The target was a NIPSNAP protein from Pseudomonadota.

Target sequence: MYVERCTYHCLPDRLPALLDRFRNDTLRLFEKHDFRPLGFFVTEFGQNRPELVYLLAWDSLDQRMAAWQAFRADPEWTVARKKSEEDGFLVDAMSNDILIPTDFSPIR

Starting nanobody, numbered sequentially along the chain: QVQLVESGGGLVQPRGSLRLSCAASGFTPFINKISWYRQAPGKEREMVSTIGMLAGTTNYSDSVKGRFTISRDNAKNTVYLHMNSLKPEDTAVYYCNARTFSENPWGQGTQVTVSS

All structures and binding changes here came from a computer model judging predicted interfaces, and none was measured.

The first mutant, Met53→Asn/Phe101→Trp, had a neutral predicted effect. In CDR2, Met53 had only grazed the target's Glu31, whereas Asn53 made a backbone hydrogen bond to it. In CDR3, Trp101 kept the backbone hydrogen bond to the target's Arg36 and the packing against Leu38 and Ile107, but lost touch with Met1. Gain and loss may have cancelled, and the starting design remained the incumbent.

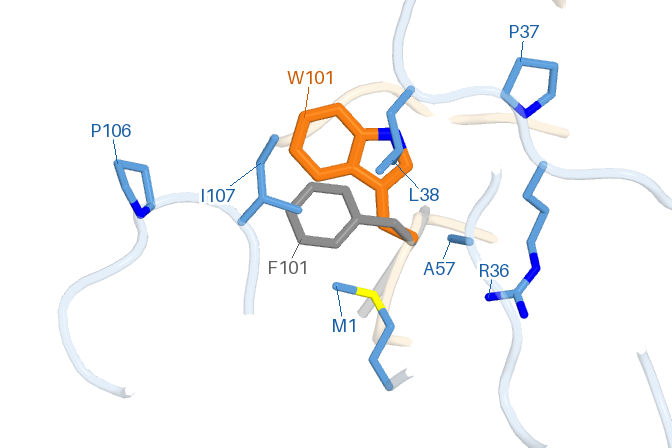
Phe101→Trp near the target's Met1, Arg36, Leu38 and Ile107, with the old side chain gray, the new one orange and target residues blue. These views use one predicted model apiece and draw its polar contacts as dashes; only those that persist from model to model count as bonds in the text.

Gly56→Ser, in CDR2, was expected neither to help nor to hurt. Serine gave up the glycine's backbone hydrogen bond to the target's Glu31, and the binder's Ala55 stopped packing on that glutamate. However, the binder's Met53 gained a backbone hydrogen bond to it, so the loop seemed to have simply rearranged its grip.

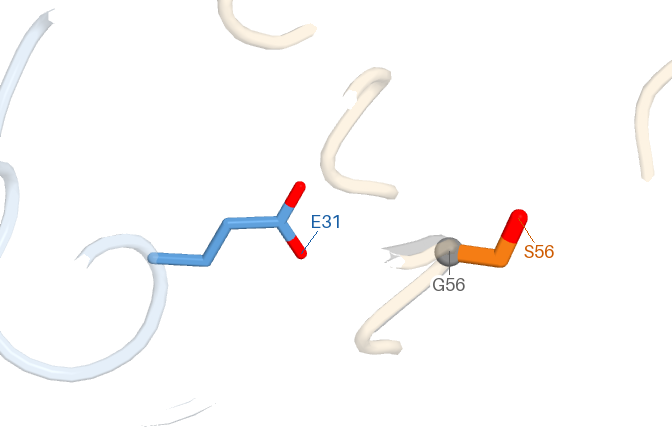
Gly56→Ser beside the target's Glu31.

Gly52→Lys, also in CDR2, was expected to hurt badly. The glycine had hardly touched the target's Glu31, and although lysine might seem a natural partner for an acid, the mutant could not be placed on the target with confidence. Glycine takes little room and allows unusual backbone angles, and the loop may have needed either property.

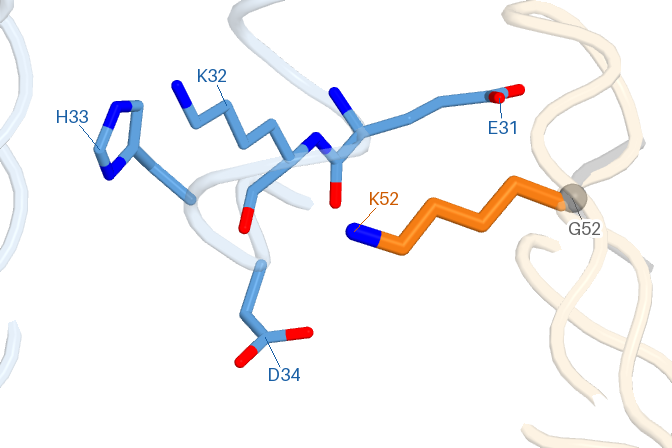
Gly52→Lys laid onto the earlier design's pose, near the target's Glu31, Lys32 and Asp34.

For Phe27→Tyr, in CDR1, the predicted effect was positive. Neither ring made steady contact with the target, though the binder's Met53 picked up a backbone hydrogen bond to the target's Glu31. That bond had also appeared in a neutral mutant, so the contacts did not really explain the gain. The design with Tyr27 became the incumbent.

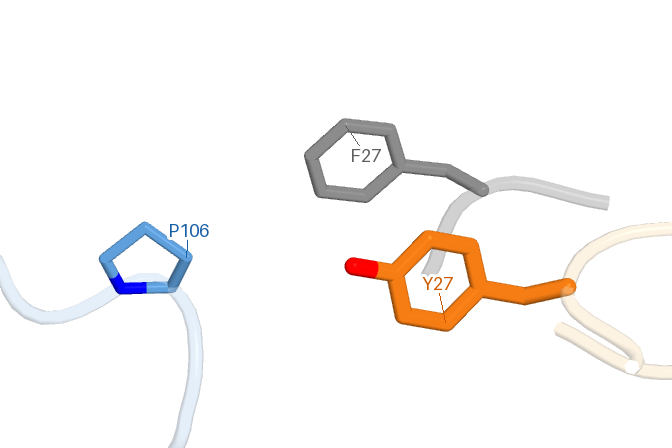
Phe27→Tyr with the target's Pro106.

Phe30→Leu/Arg99→Leu left predicted binding about where it was. In CDR1, Leu30 kept the phenylalanine's contact with the target's Leu38 and also reached Ile107. In CDR3, Arg99 had formed a salt bridge with the target's Asp59 while lying against the like-charged Arg36. Leucine kept the packing on Arg36 but removed both the attraction and the likely repulsion, perhaps an even trade. The incumbent stayed.

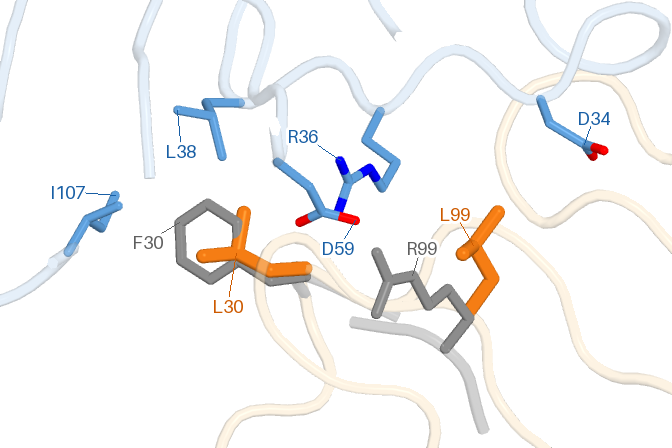
Phe30→Leu/Arg99→Leu among the target's Arg36, Leu38, Asp59 and Ile107.

Phe30→Leu/Arg99→Tyr was likewise neutral in the prediction. This time Leu30 packed only on the target's Ile107. Tyr99 lost the bridge to Asp59, but packed on the target's Asp34 and Arg36, hydrogen bonding to the backbone of the former and to the latter as well. The binder's Leu54 also reached the target's Phe40, and its Thr100 made a backbone hydrogen bond to Arg36. These extra contacts brought no net advantage, and the mutant was set aside.

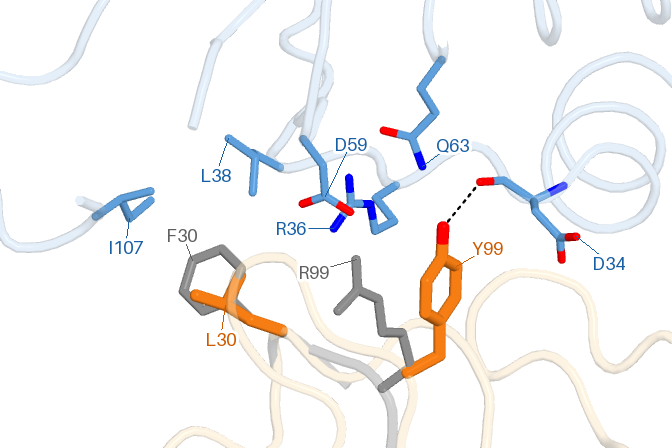
Phe30→Leu/Arg99→Tyr among the target's Asp34, Arg36, Asp59 and Ile107.

Asn32→Asp, in CDR1, had a negative predicted effect. Asparagine had packed on the target's Arg36, and aspartate formed a salt bridge with it. Meanwhile the binder's Arg99 switched from the target's Asp59 to Asp34, and the backbone hydrogen bond to Arg36 passed from the binder's Phe101 to Thr100. The new charge pair may not have repaid that rearrangement, or the cost of taking water away from a carboxylate.

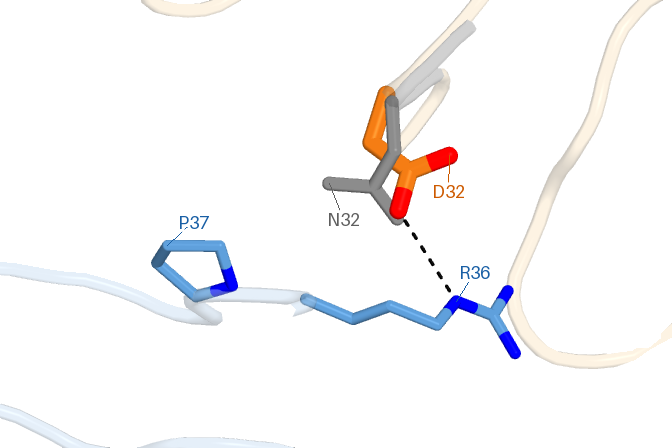
Asn32→Asp beside the target's Arg36 and Pro37.

The predicted effect of Ala55→Leu, in CDR2, was strongly negative. Alanine had rested against Leu27 and Arg28 on a target helix while making a backbone hydrogen bond to Glu31. With leucine, no reliable binding arrangement emerged. The larger, branched side chain probably could not fit where the loop ran so close to the helix.

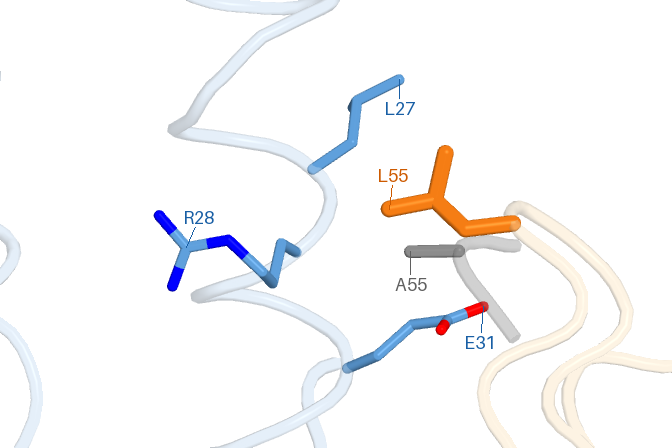
Ala55→Leu against the target's Leu27, Arg28 and Glu31.

Asn32→Tyr/Thr57→Ile was expected to help. Tyr32 extended the packing from the target's Arg36 to Pro37 and hydrogen bonded to the proline's backbone, a fitting use of a flat ring with a polar tip. In CDR2, Ile57 gave up threonine's side-chain hydrogen bond to the target's Glu31 but kept the backbone bond and the packing. It also reached the target's Arg28 and Lys32, whose long carbon stems can suit a hydrophobic neighbor. Either substitution could have supplied the gain, and both passed into the new incumbent.

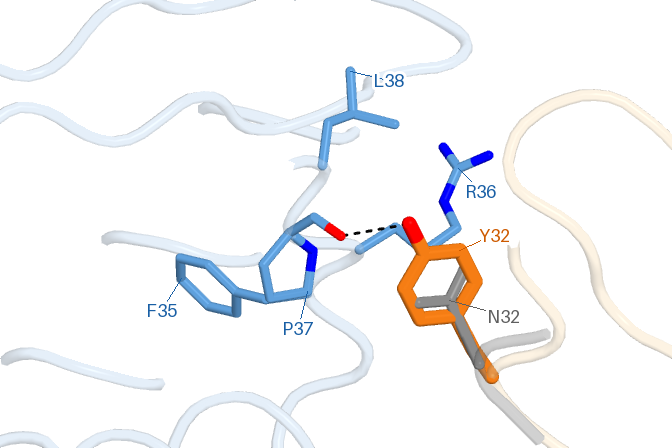
Asn32→Tyr alongside the target's Arg36, Pro37 and Leu38.

With Gly52→Ser/Arg99→Gln, the prediction turned sharply negative. No trustworthy complex was obtained, so the fate of Arg99's contacts with the target's Arg36 and Asp59 could not be followed. Position 99 had accepted other residues in earlier mutants, which put more suspicion on the loss of Gly52, although this pair could not settle the matter.

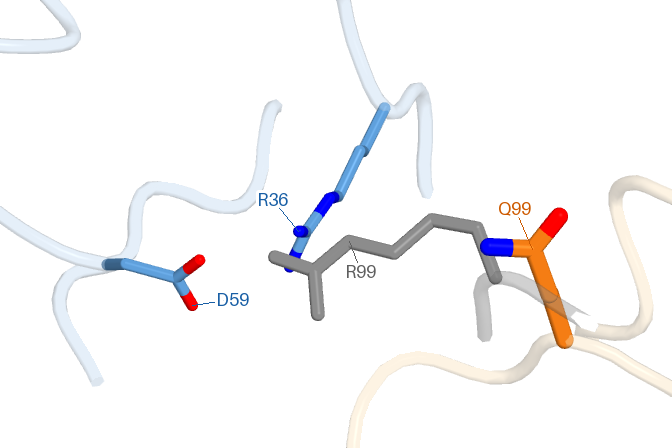
Arg99→Gln near the target's Arg36 and Asp59.

Gly52→Leu/Leu54→Phe was expected to hurt severely. In CDR2, Leu54 had packed on the target's Glu31 and Pro37 and made a backbone hydrogen bond to Glu31. With both positions enlarged, the model found no convincing way to seat the binder. Replacing Gly52 might have been enough to cause this, so the result said little about an aromatic ring at 54.

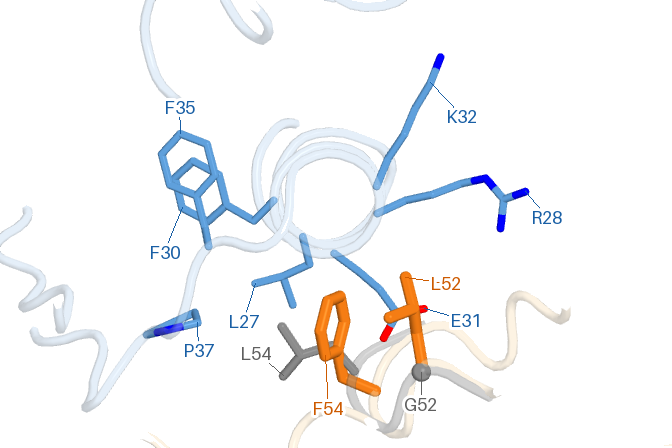
Gly52→Leu/Leu54→Phe laid onto the earlier design's pose, near the target's Leu27, Glu31 and Pro37.

Ser102→Pro, in CDR3, made no appreciable predicted difference. Serine had only brushed the target's Met1 and Arg36, and proline made no lasting contact. The binder's Arg99 gained packing and a salt bridge with the target's Asp34 as the binder's Lys33 lost its own bridge there. The binder's Phe101 reached the target's Ala57 but lost its backbone bond to Arg36. These exchanges apparently balanced, and Ser102 stayed.

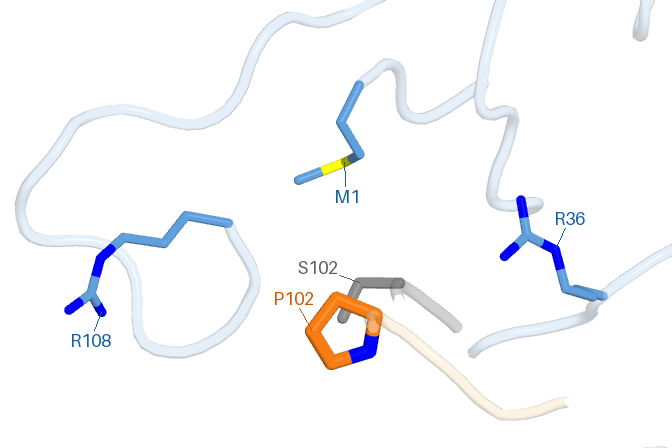
Ser102→Pro near the target's Met1, Arg36 and Arg108.

Gly52→Glu/Ile57→Met had a large negative predicted effect. Ile57 had lain across the target's Arg28, Glu31 and Lys32, but the mutant's position was too uncertain to show whether methionine could do the same. Glutamate at 52 would have put an acid near the target's Glu31. Since lysine had also fared poorly there, the loss of glycine seemed a better explanation than charge alone.

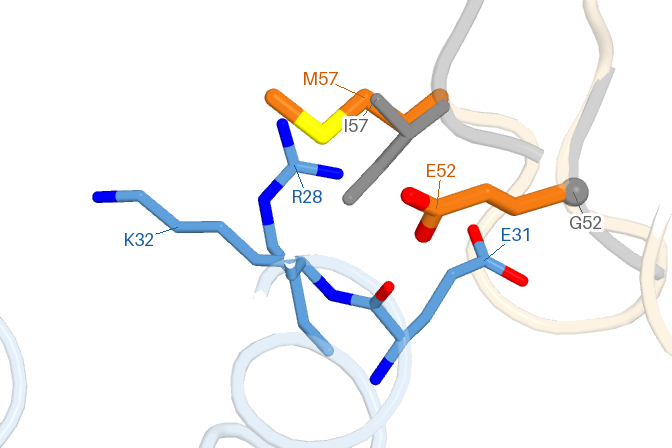
Gly52→Glu/Ile57→Met laid onto the earlier design's pose, near the target's Arg28, Glu31 and Lys32.

Tyr32→Asp/Gly52→Ala, too, was expected to do great harm. It removed the ring that had covered the target's Arg36 and Pro37 and added a methyl group at position 52, leaving no dependable model of the complex. Both positions had already proved sensitive, so the blame could not be assigned to either.

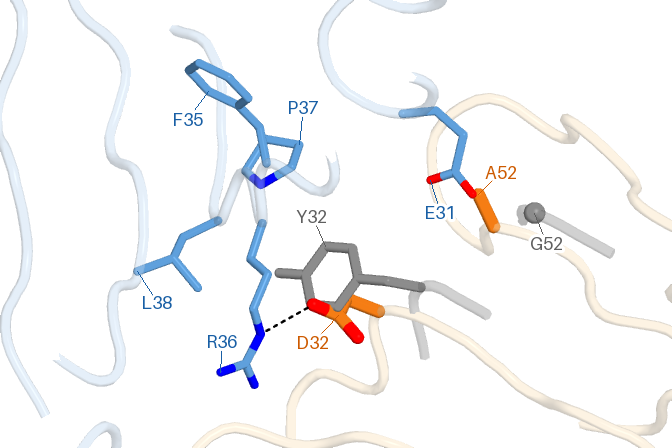
Tyr32→Asp/Gly52→Ala near the target's Glu31, Arg36 and Pro37.

For Phe30→Val/Gly56→Ala, the predicted effect was negative. Phe30 had packed on the target's Leu38 and Ile107, whereas the shorter valine only skimmed Pro37. Ala56 preserved the backbone hydrogen bond to the target's Glu31. The binder's Tyr32 gained a hydrogen bond to the backbone of the target's Arg36, while its Lys33 lost the bridge to Asp34. Lost hydrophobic reach at 30 was a plausible cause, though it was not tested alone.

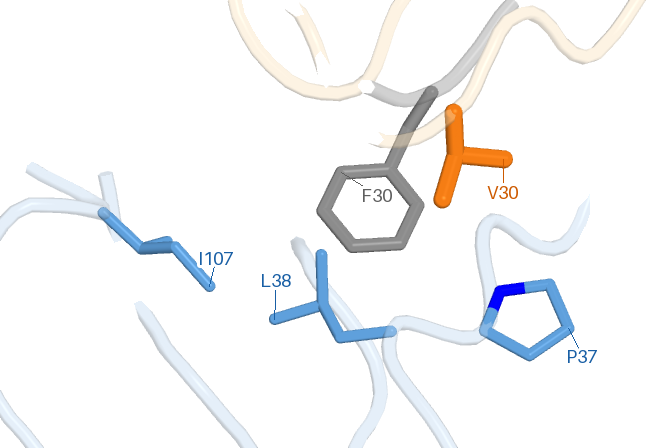
Phe30→Val near the target's Pro37, Leu38 and Ile107.

Ala55→Gly/Phe101→Tyr was expected to hurt. Gly55 kept the backbone hydrogen bond to the target's Glu31 but lost alanine's packing on Arg28 and Glu31. Tyr101 reproduced the phenylalanine's contacts. Elsewhere, the binder's Phe30 left the target's Leu38, and the binder's Arg99 abandoned Asp59 for Asp34, which lost its bridge to the binder's Lys33. The missing methyl at 55 may have loosened the fit, but the added hydroxyl at 101 could not be ruled out.

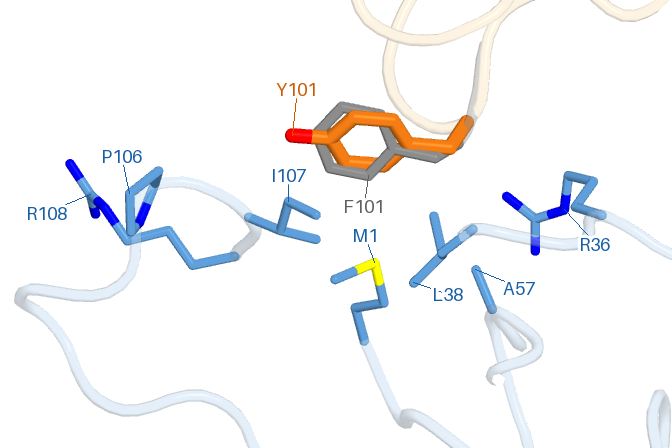
Phe101→Tyr among the target's Met1, Arg36, Leu38 and Ile107.

Tyr32→Gly carried a heavy predicted penalty. The packing on the target's Arg36 and Pro37 and the hydrogen bond to the proline's backbone vanished, leaving only a faint contact with Glu31. The whole binder shifted, its Phe30 coming off the target's Leu38 and its Arg99 off Arg36. This suggested that the tyrosine helped hold the neighboring contacts in place.

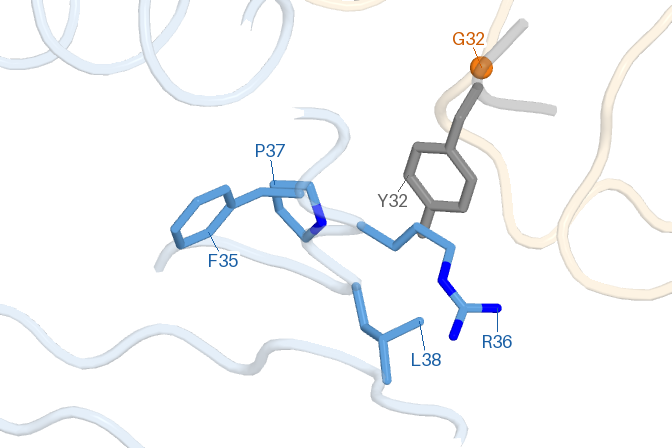
Tyr32→Gly beside the target's Arg36, Pro37 and Leu38.

Leu54→Tyr/Phe101→Ala had a positive predicted effect. Tyr54 kept the backbone hydrogen bond to the target's Glu31, traded packing on Glu31 and Pro37 for packing on Leu27 and Arg28, and hydrogen bonded to the backbone of Arg23. Ala101 retained its backbone bond to the target's Arg36 but gave up Met1, Leu38 and Ile107, and the binder's Ala55 stopped packing on Glu31. The tyrosine's reach along the helix may have outweighed those losses, or shedding the ring at 101 may itself have helped. The pair was carried forward as the incumbent.

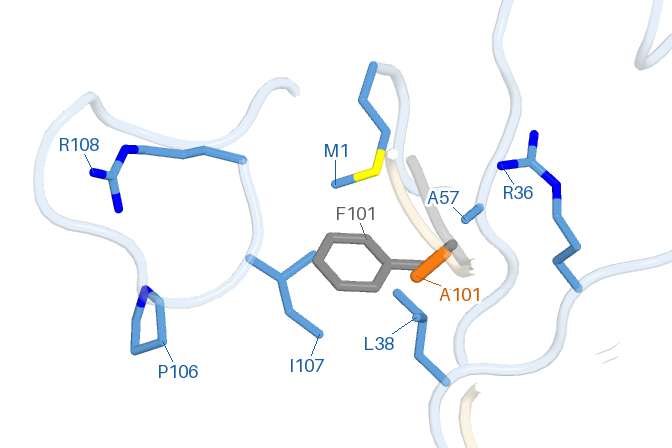
Phe101→Ala among the target's Met1, Arg36, Leu38 and Ile107.

Tyr32→Ser was expected to hurt greatly. Serine offered a hydroxyl without the ring and made only glancing contact with the target's Glu31 and Arg36. The binder's Tyr54 left the target's Leu27 to pack on Pro37 and bond to its backbone, and the binder's Thr100 gained a backbone bond to Arg36. Neither made up the loss, which implied that position 32 needed tyrosine's size and reach.

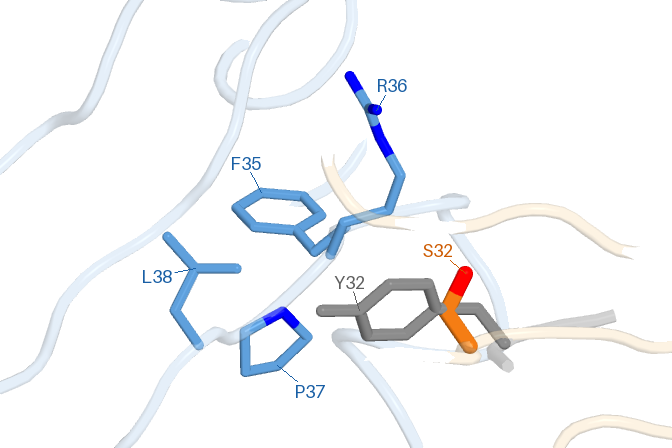
Tyr32→Ser beside the target's Arg36, Pro37 and Leu38.

The best design overall therefore carried Phe27→Tyr/Asn32→Tyr/Leu54→Tyr/Thr57→Ile/Phe101→Ala. It was predicted to bind far better than the starting nanobody, with moderate confidence in the modelled interface.

Final sequence: QVQLVESGGGLVQPRGSLRLSCAASGYTPFIYKISWYRQAPGKEREMVSTIGMYAGITNYSDSVKGRFTISRDNAKNTVYLHMNSLKPEDTAVYYCNARTASENPWGQGTQVTVSS

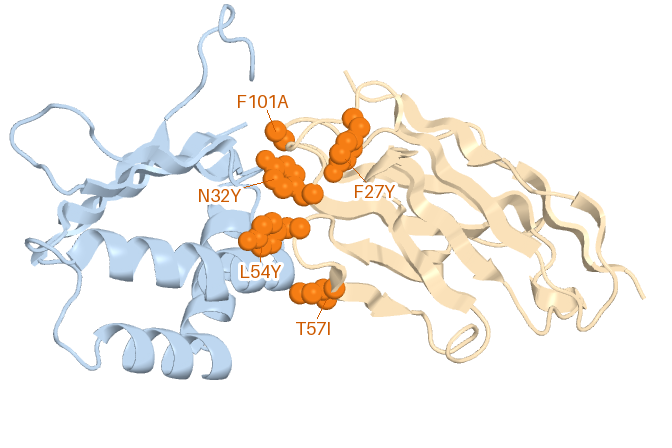
The final complex, with the target pale blue, the binder pale orange and the side chains that differ from the start as orange spheres.

Taken together, the predictions favored a binder whose CDR2 wrapped the target's Glu31 in backbone hydrogen bonds from positions 53 to 57. That loop did best with glycine at 52, alanine at 55, tyrosine at 54 reaching the target's Arg23, Leu27 and Arg28, and hydrophobic isoleucine at 57 against Glu31 and Lys32. The last two were each introduced with a partner, so their separate worth remained uncertain.

On the target's stretch from Asp34 to Leu38, the predictions favored tyrosine at binder position 32, covering Arg36 and Pro37, and a sizeable hydrophobic residue at 30, against Leu38 and Ile107. The binder's Lys33 and Arg99 paired with the target's Asp34 and Asp59, though 99 appeared tolerant of uncharged replacements. At 101, alanine sufficed alongside Tyr54 and kept the backbone bond to Arg36. Tyrosine was preferred at binder position 27, for no clear reason.

The predictions argued against replacing Gly52, since every mutant that did so fared badly, though only lysine was tried alone. They also disfavored bulk at 55 and a small or acidic residue at 32 and, less certainly, glycine at 55 and valine at 30.